The target is a JAB domain-containing protein from the Bacillus cereus group, possibly just one domain of it, and the binder is a nanobody. The site combines an acidic helix, a neighbouring strand, a second helix and nearby loops.

Target: MVTFNEETYQSFIDDVLENRQKKCFGFFLAKSDSPEYIHSYVFMKKDKRGEYDFENIDNYYKTHQTAGFLADFQELIELEKYIRSNNLIKVGVFHSHMRHPAIFDLIDLKLHPTDELWHLIIAIKNIERPIIRIFTTNKNEITEKEFMVLRGE

Starting nanobody: QVQLQESGGGLVQAGGSLRLSCAVSGSIVSDYVMDWYRQAPGKQRELVASLLRIGLTRYADSVKGRFTITRDNAKNTVYLQMNSLKPEDTAVYYCHARTSQRGVLNPVKHYWGQGTQVTVSS

Predicted structure:
Amino acid sequence: MVTFNEETYQSFIDDVLENRQKKCFGFFLAKSDSPEYIHSYVFMKKDKRGEYDFENIDNYYKTHQTAGFLADFQELIELEKYIRSNNLIKVGVFHSHMRHPAIFDLIDLKLHPTDELWHLIIAIKNIERPIIRIFTTNKNEITEKEFMVLRGE
Amino acid sequence: QVQLQESGGGLVQAGGSLRLSCAVSGSIVSDYVMDWYRQAPGKQRELVASLLRIGLTRYADSVKGRFTITRDNAKNTVYLQMNSLKPEDTAVYYCHARTSQRGVLNPVKHYWGQGTQVTVSS
Repeated sequence: MVTFNEETYQSFIDDVLENRQKKCFGFFLAKSDSPEYIHSYVFMKKDKRGEYDFENIDNYYKTHQTAGFLADFQELIELEKYIRSNNLIKVGVFHSHMRHPAIFDLIDLKLHPTDELWHLIIAIKNIERPIIRIFTTNKNEITEKEFMVLRGE
Repeated sequence: QVQLQESGGGLVQAGGSLRLSCAVSGSIVSDYVMDWYRQAPGKQRELVASLLRIGLTRYADSVKGRFTITRDNAKNTVYLQMNSLKPEDTAVYYCHARTSQRGVLNPVKHYWGQGTQVTVSS
């Protein structure tokens, strides 16, 4: 079960809201000996979808311009340095939905194709009541995963 | 460089009101998420109120409807208006400023004031 302390959970929501003018994406990090307990999160600032050849996906982008993200290689290198320096691992990937519900669907799977990380969707259509859901994937099967938020941890 | 200075604390009777001020120097107040925290003796510091740069406010359940956080950009100051005060509101109140997460190369920065005492007598 994915577990957040209250401070980390609220801080994540607030940072998504602070960046609400465009879709956010990034990673959740945990200590390797406690992978279900969320240590921190990192936003990826650059979306590199426009710098790579996506001829087959390019038609998709033209019809679904906000559908997914591709992380910058240099930001990924800096993330790996950070992770190694702090004895952390990636455990989840997240992205925001500005107008769509908190649903992980086939297009999200296509753009974030990993079974190793769980997927968090945060829907912010109502900025006063964001909705968070977590999903796991196994060979195109999508399953919702339960999570909890602990007080005072 | 960035410094936060709280003022406006003191002794007040239950049911009374106080307004706390947090003067920001060395930076522009509207560039930060601004918070008020409090810490009662023997207890952990708890979030009381937040004001996001986008104008959204958040409050602890224990203070909803009684406390209001506001910002005055011209005075570079954040306020906490505290109404209908109760003895359990007695604490040291801290102003806090932070940046938003913007990428692995731009970590969140945090700044704290020194605190101001609020005492509510029954």

Numbering runs sequentially along each chain, not by an antibody scheme. Every structure and binding outcome here is computed, not measured.

## Mutant 1

Three binder residues change: arginine 58 to tyrosine, serine 100 to histidine and glutamine 101 to arginine. Arg58 salt-bridges target Asp14, Ser100 hydrogen-bonds to target Glu18, and Gln101 links target Asp15, Asn19 and Tyr41.

This is a much poorer predicted binder than the start. No reliable pose emerges, and the blame cannot be divided.

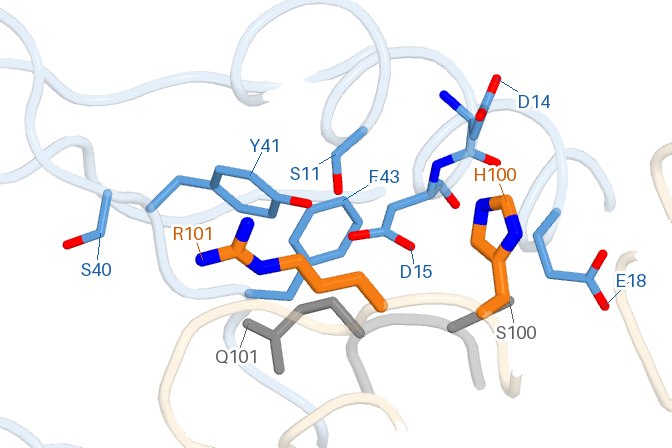
Glutamine 101 to arginine and serine 100 to histidine near target Asp15, Glu18 and Tyr41, with old side chains gray, new ones orange and target residues blue. These views use one predicted model apiece and draw its polar contacts as dashes; only those that persist from model to model count as bonds in the text.

## Mutant 2

In CDR1, valine 33, which rests against target Glu18, goes to isoleucine.

The change is predicted to be helpful, making this the best design so far. Ile33 keeps that contact, while binder Arg58 and Gln101 gain hydrogen bonds to target Gln10 and the Phe43 backbone. Binder Arg98 trades target Asp15 for Asp14. The extra methylene may seat the neighbouring loops better.

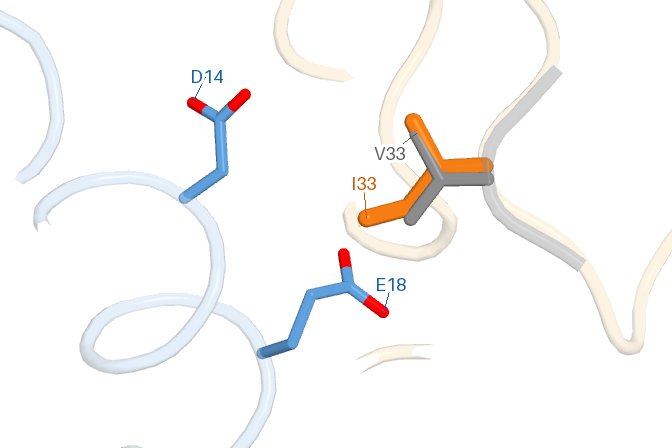
Valine 33 to isoleucine beside target Asp14 and Glu18.

## Mutant 3

Glutamine 101 in CDR3 goes to asparagine. The glutamine lies along the target strand, hydrogen-bonding to the backbone of Tyr41 and Phe43.

The mutant is a poorer predicted binder than mutant 2. Asn101 holds only target Asp15, probably because the shorter amide cannot reach the strand's backbone.

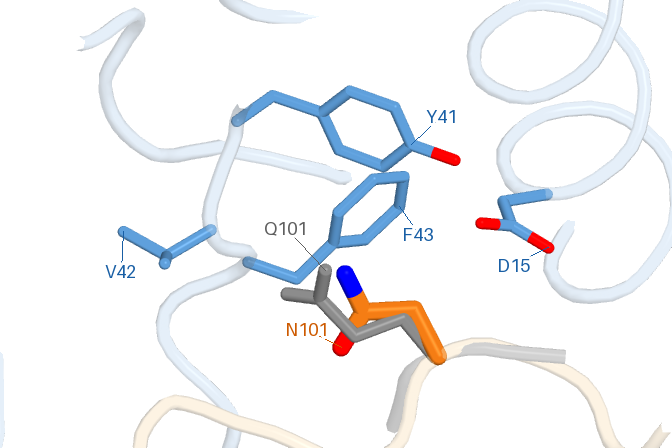
Glutamine 101 to asparagine near target Asp15, Tyr41 and Phe43.

## Mutant 4

Leucine 56 to valine and serine 100 to threonine accompany glutamine 101 to asparagine. Leu56 touches target Glu128, Ser100 meets target Asp15 and Glu18, and Gln101 grips the strand.

Together they are predicted to be harmful. Val56 touches target Ile127 instead and Thr100 keeps Glu18. Asn101 again lacks the strand hydrogen bonds, which may explain the loss.

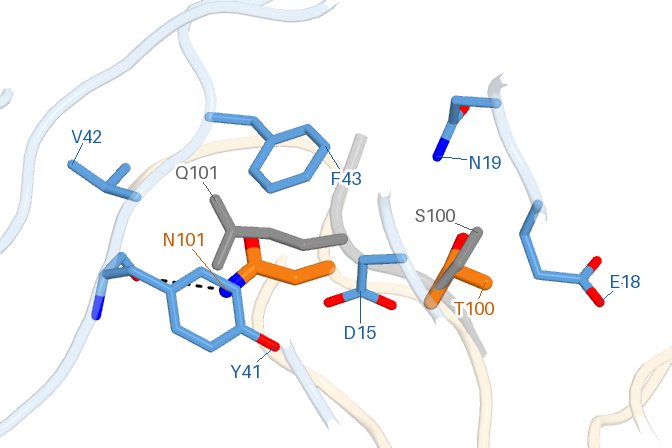
Glutamine 101 to asparagine and serine 100 to threonine near target Asp15, Glu18 and Tyr41.

## Mutant 5

The changes are isoleucine 33 to asparagine, leucine 52 to tyrosine and glutamine 101 to leucine. The first two old side chains pack against the target helix around Glu18, while the third bonds to the strand.

The result is a far poorer predicted binder, without a dependable pose. Altered packing and the lost amide at 101 are both plausible causes.

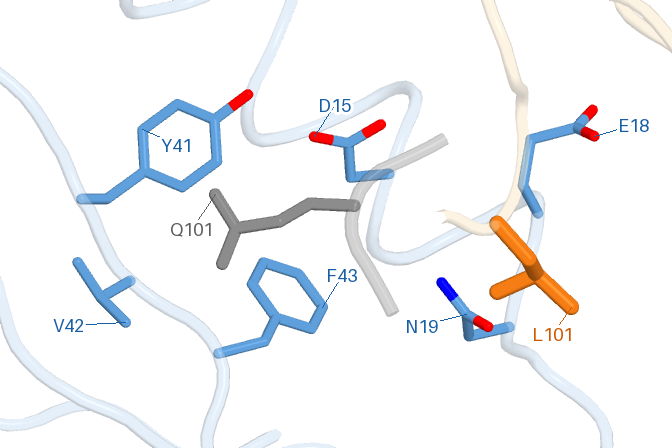
Glutamine 101 to leucine, overlaid on the earlier pose, near target Tyr41 and Phe43.

## Mutant 6

Isoleucine 33 returns to valine, with leucine 56 to glutamine and arginine 58 to tyrosine. The outgoing residues contact target Glu18, Glu128 and the Gln10–Asp14 pair, respectively.

This combination is predicted to be very harmful, and its placement is uncertain. It undoes mutant 2's gain, but the other changes could also contribute.

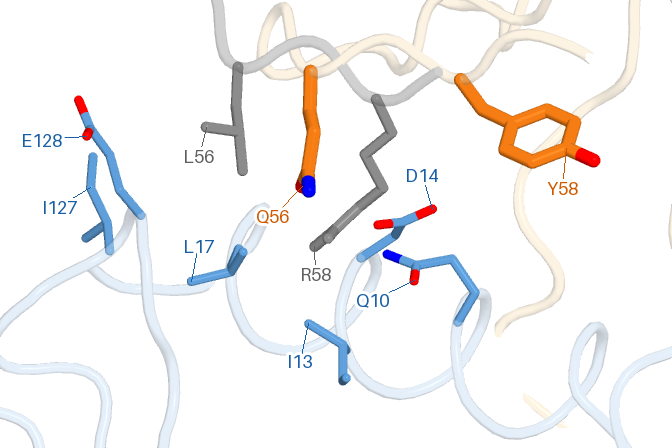
Arginine 58 to tyrosine and leucine 56 to glutamine near target Gln10, Asp14 and Glu128.

## Mutant 7

Serine 100, sitting against target Asp15 and Glu18, goes to threonine alone.

The change is predicted to be harmless but no gain, so mutant 2 stays. Thr100 keeps both contacts, suggesting room for an added methyl.

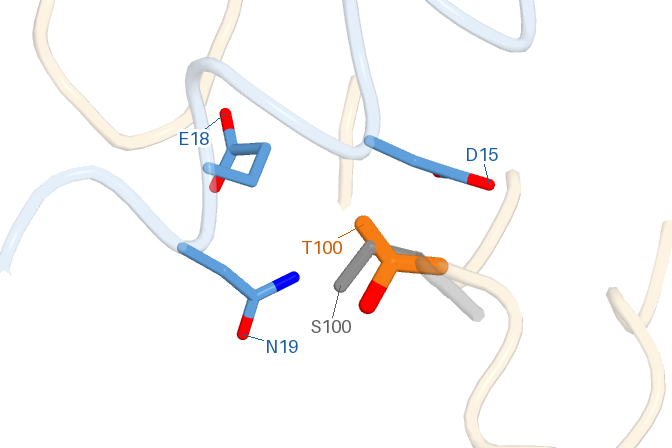
Serine 100 to threonine beside target Asp15 and Glu18.

## Mutant 8

In CDR2, leucine 52 goes to valine. The leucine spans target Asp14, Leu17 and Glu18.

This makes a poorer predicted binder. Val52 still meets both acids but misses target Leu17, so leucine's length probably secures a useful hydrophobic contact.

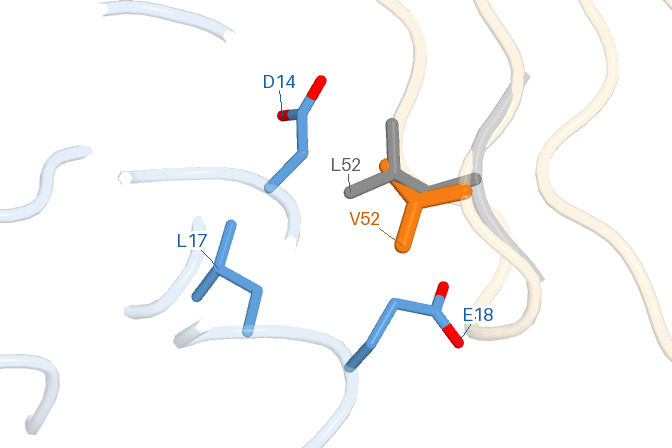
Leucine 52 to valine against target Asp14, Leu17 and Glu18.

## Mutant 9

Leucine 52 to threonine comes with arginine 58 to lysine and glutamine 101 to isoleucine. The originals hold target Leu17, Asp14 and the strand, respectively.

The set is predicted to be severely harmful, leaving no credible pose. Shortening 52 and losing the amide at 101 may both matter, and lysine's effect cannot be separated.

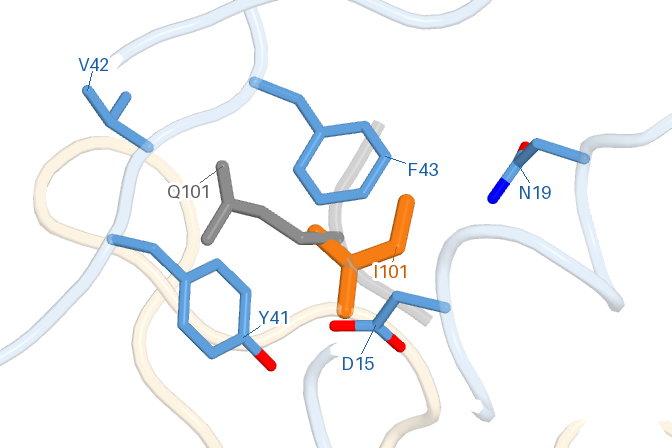
Glutamine 101 to isoleucine near target Asp15, Tyr41 and Phe43.

## Mutant 10

Arginine 98, the CDR3 partner in a salt bridge with target Asp14, goes to histidine.

Here we get a much poorer predicted binder. His98 finds no lasting contact, the pose shifts, and binder Gln101 lets go of target Tyr41. Shorter and mostly uncharged, histidine is probably a weak substitute beside this acidic helix.

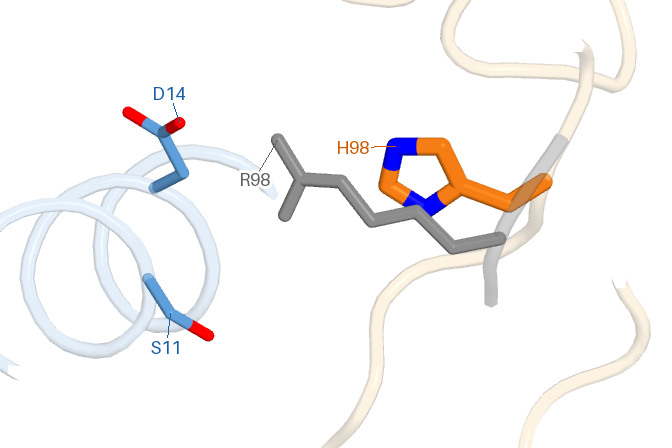
Arginine 98 to histidine near target Ser11 and Asp14.

## Mutant 11

Arginine 58 goes to leucine. The arginine hydrogen-bonds to target Gln10 and pairs with Asp14.

The change is predicted to be very harmful, and the nanobody cannot be placed reliably. Leucine can make neither polar interaction, a likely handicap here.

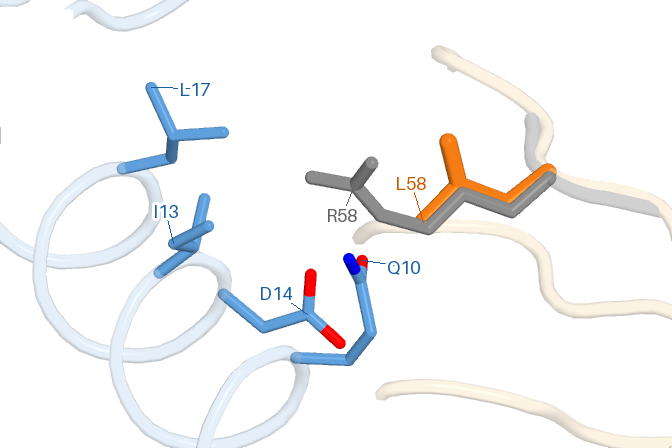
Arginine 58 to leucine, overlaid on the earlier pose, near target Gln10 and Asp14.

## Mutant 12

The same arginine 58, partner of target Gln10 and Asp14, now goes to tyrosine alone.

This is predicted to be roughly neutral, and mutant 2 remains the best design so far. Tyr58 lies against target Gln10 in a shifted pose, with binder Ile33 moving to target Ser11 and Asp14. The salt bridge thus seems dispensable if other packing compensates, and tyrosine alone is unlikely to explain mutants 1 and 6.

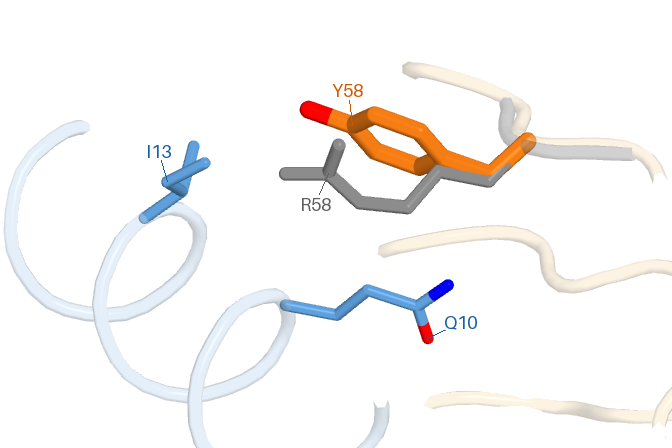
Arginine 58 to tyrosine near target Gln10 and Ile13, with the old binder overlaid on the new pose.

## Mutant 13

Arginine 98, paired with target Asp14, goes to proline.

The mutant is a far poorer predicted binder, with no settled pose. As with histidine, the charge is lost, and proline may also distort the base of CDR3.

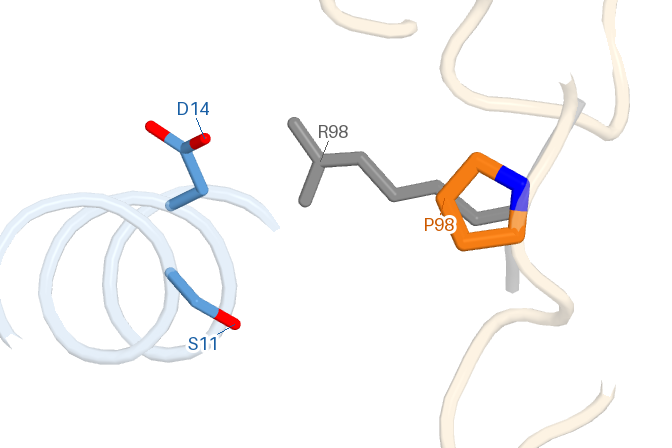
Arginine 98 to proline, overlaid on the earlier pose, near target Ser11 and Asp14.

## Mutant 14

Leucine 56, the CDR2 residue touching target Glu128, goes to alanine.

Trimming it is predicted to be very harmful. Ala56 makes no persistent contact. Leucine may fill space at the interface edge, though so modest a contact hardly explains the size of the loss.

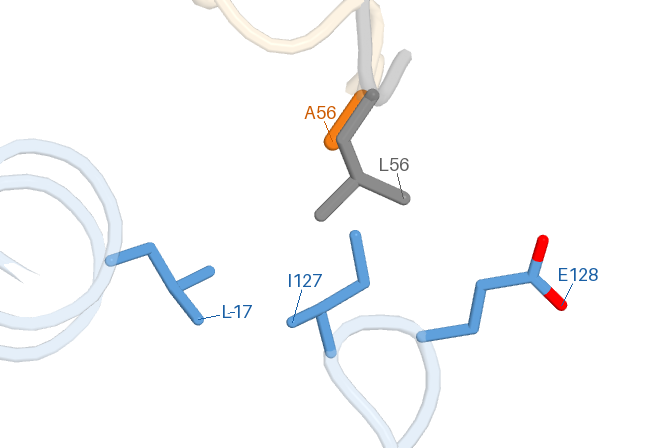
Leucine 56 to alanine near target Leu17, Ile127 and Glu128.

## Mutant 15

CDR3 takes serine 100 to threonine, glutamine 101 to asparagine and valine 104 to isoleucine. Ser100 meets target Asp15 and Glu18, Gln101 bonds to the strand, and Val104 touches target Val42 and Leu79.

This is a better predicted binder and replaces mutant 2 as the best design so far. Ile104 adds packing with target Glu75 and Glu78, plus a backbone-to-backbone hydrogen bond with Phe43. Asn101 touches target Asp15 and Phe43, its backbone bonding to Asn19.

Since Thr100 alone is neutral and Asn101 alone harmful in the predictions, Ile104 plausibly takes over the grip on the strand, but it is never tested alone.

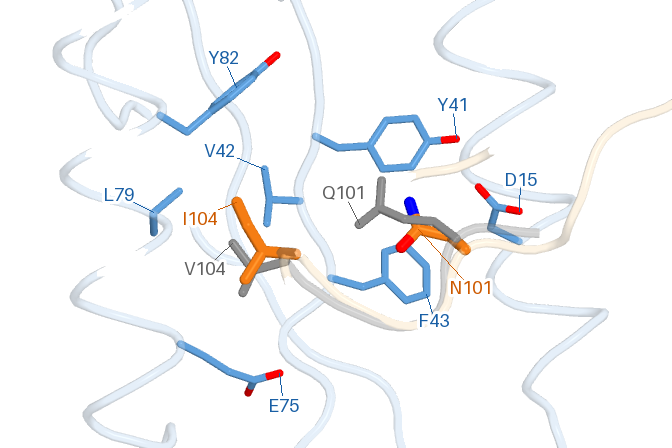
Glutamine 101 to asparagine and valine 104 to isoleucine near target Val42, Phe43, Glu75 and Leu79.

## Mutant 16

Arginine 53 in CDR2 goes to tyrosine. It packs against target Glu18 and bonds to it through the backbone.

Against mutant 15, this is a much poorer predicted binder. Tyr53 holds Glu18 and adds a hydrogen bond, yet binder Ile54, Asn101 and Ile104 all lose backbone bonds to the target. The ring may unseat the loops, and losing positive charge could also hurt.

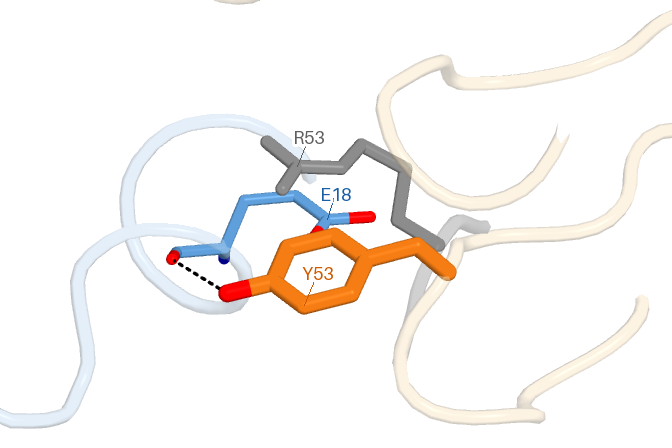
Arginine 53 to tyrosine beside target Glu18.

## Mutant 17

Leucine 56 to alanine joins arginine 102 to asparagine and isoleucine 104 to aspartate. Leu56 now only grazes the target, Arg102 brushes target Lys45, and Ile104 nestles between strand and second helix.

The trio is predicted to be strongly harmful, with no trustworthy pose. Aspartate would face target Glu75 and Glu78, inviting repulsion, but Ala56 is already costly alone in mutant 14.

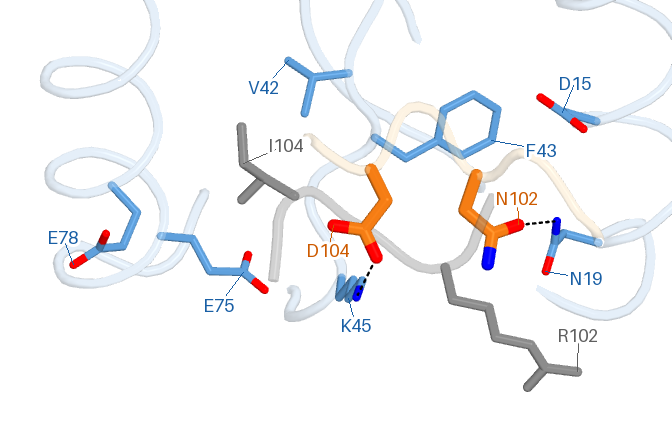
Isoleucine 104 to aspartate and arginine 102 to asparagine near target Lys45, Glu75 and Glu78.

## Mutant 18

The changes are arginine 98 to glutamine, glycine 103 to arginine and isoleucine 104 to valine. Arg98 now pairs with target Asp15, Gly103 skims target Phe43 and Lys45, and Ile104 packs around target Val42 and Leu79.

This yields a far poorer predicted binder that cannot be confidently placed. Lost charge, reduced loop flexibility and thinner packing could each contribute.

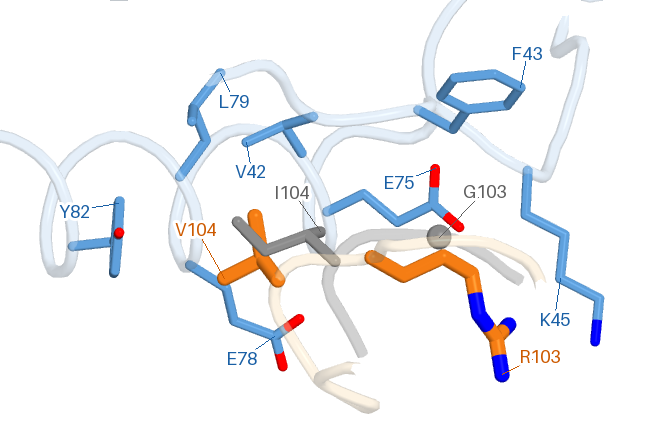
Isoleucine 104 to valine and glycine 103 to arginine near target Val42, Phe43 and Lys45.

## What the predictions favor

Mutant 15 is the overall best, carrying Ile33, Thr100, Asn101 and Ile104. It is a far better predicted binder than the start, though its modelled interface is only moderately certain.

Final nanobody: QVQLQESGGGLVQAGGSLRLSCAVSGSIVSDYIMDWYRQAPGKQRELVASLLRIGLTRYADSVKGRFTITRDNAKNTVYLQMNSLKPEDTAVYYCHARTTNRGILNPVKHYWGQGTQVTVSS

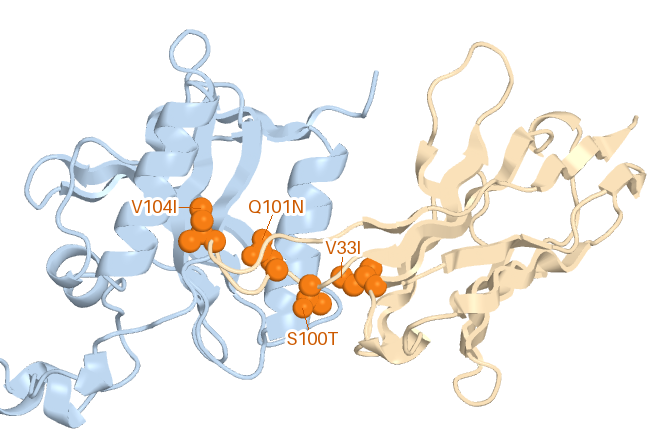
The final complex, with the target pale blue, the binder pale orange and side chains that differ from the start as orange spheres.

Against the target's acidic helix, the predictions favor binder Arg98 and Arg53, with Ile33 on target Glu18 and Leu52 reaching target Leu17. Binder position 58 suits arginine, or tyrosine in a shifted pose, and 100 accepts serine or threonine. The target strand appears to want backbone hydrogen bonding, from binder Gln101 or from Ile104 in the company of Thr100 and Asn101, with hydrophobic packing on target Val42 and Leu79.

The predictions argue against removing the charge at binder position 98, shortening Leu52 or Leu56, placing leucine at 58 or tyrosine at 53, and shortening Gln101 without another hold on the strand.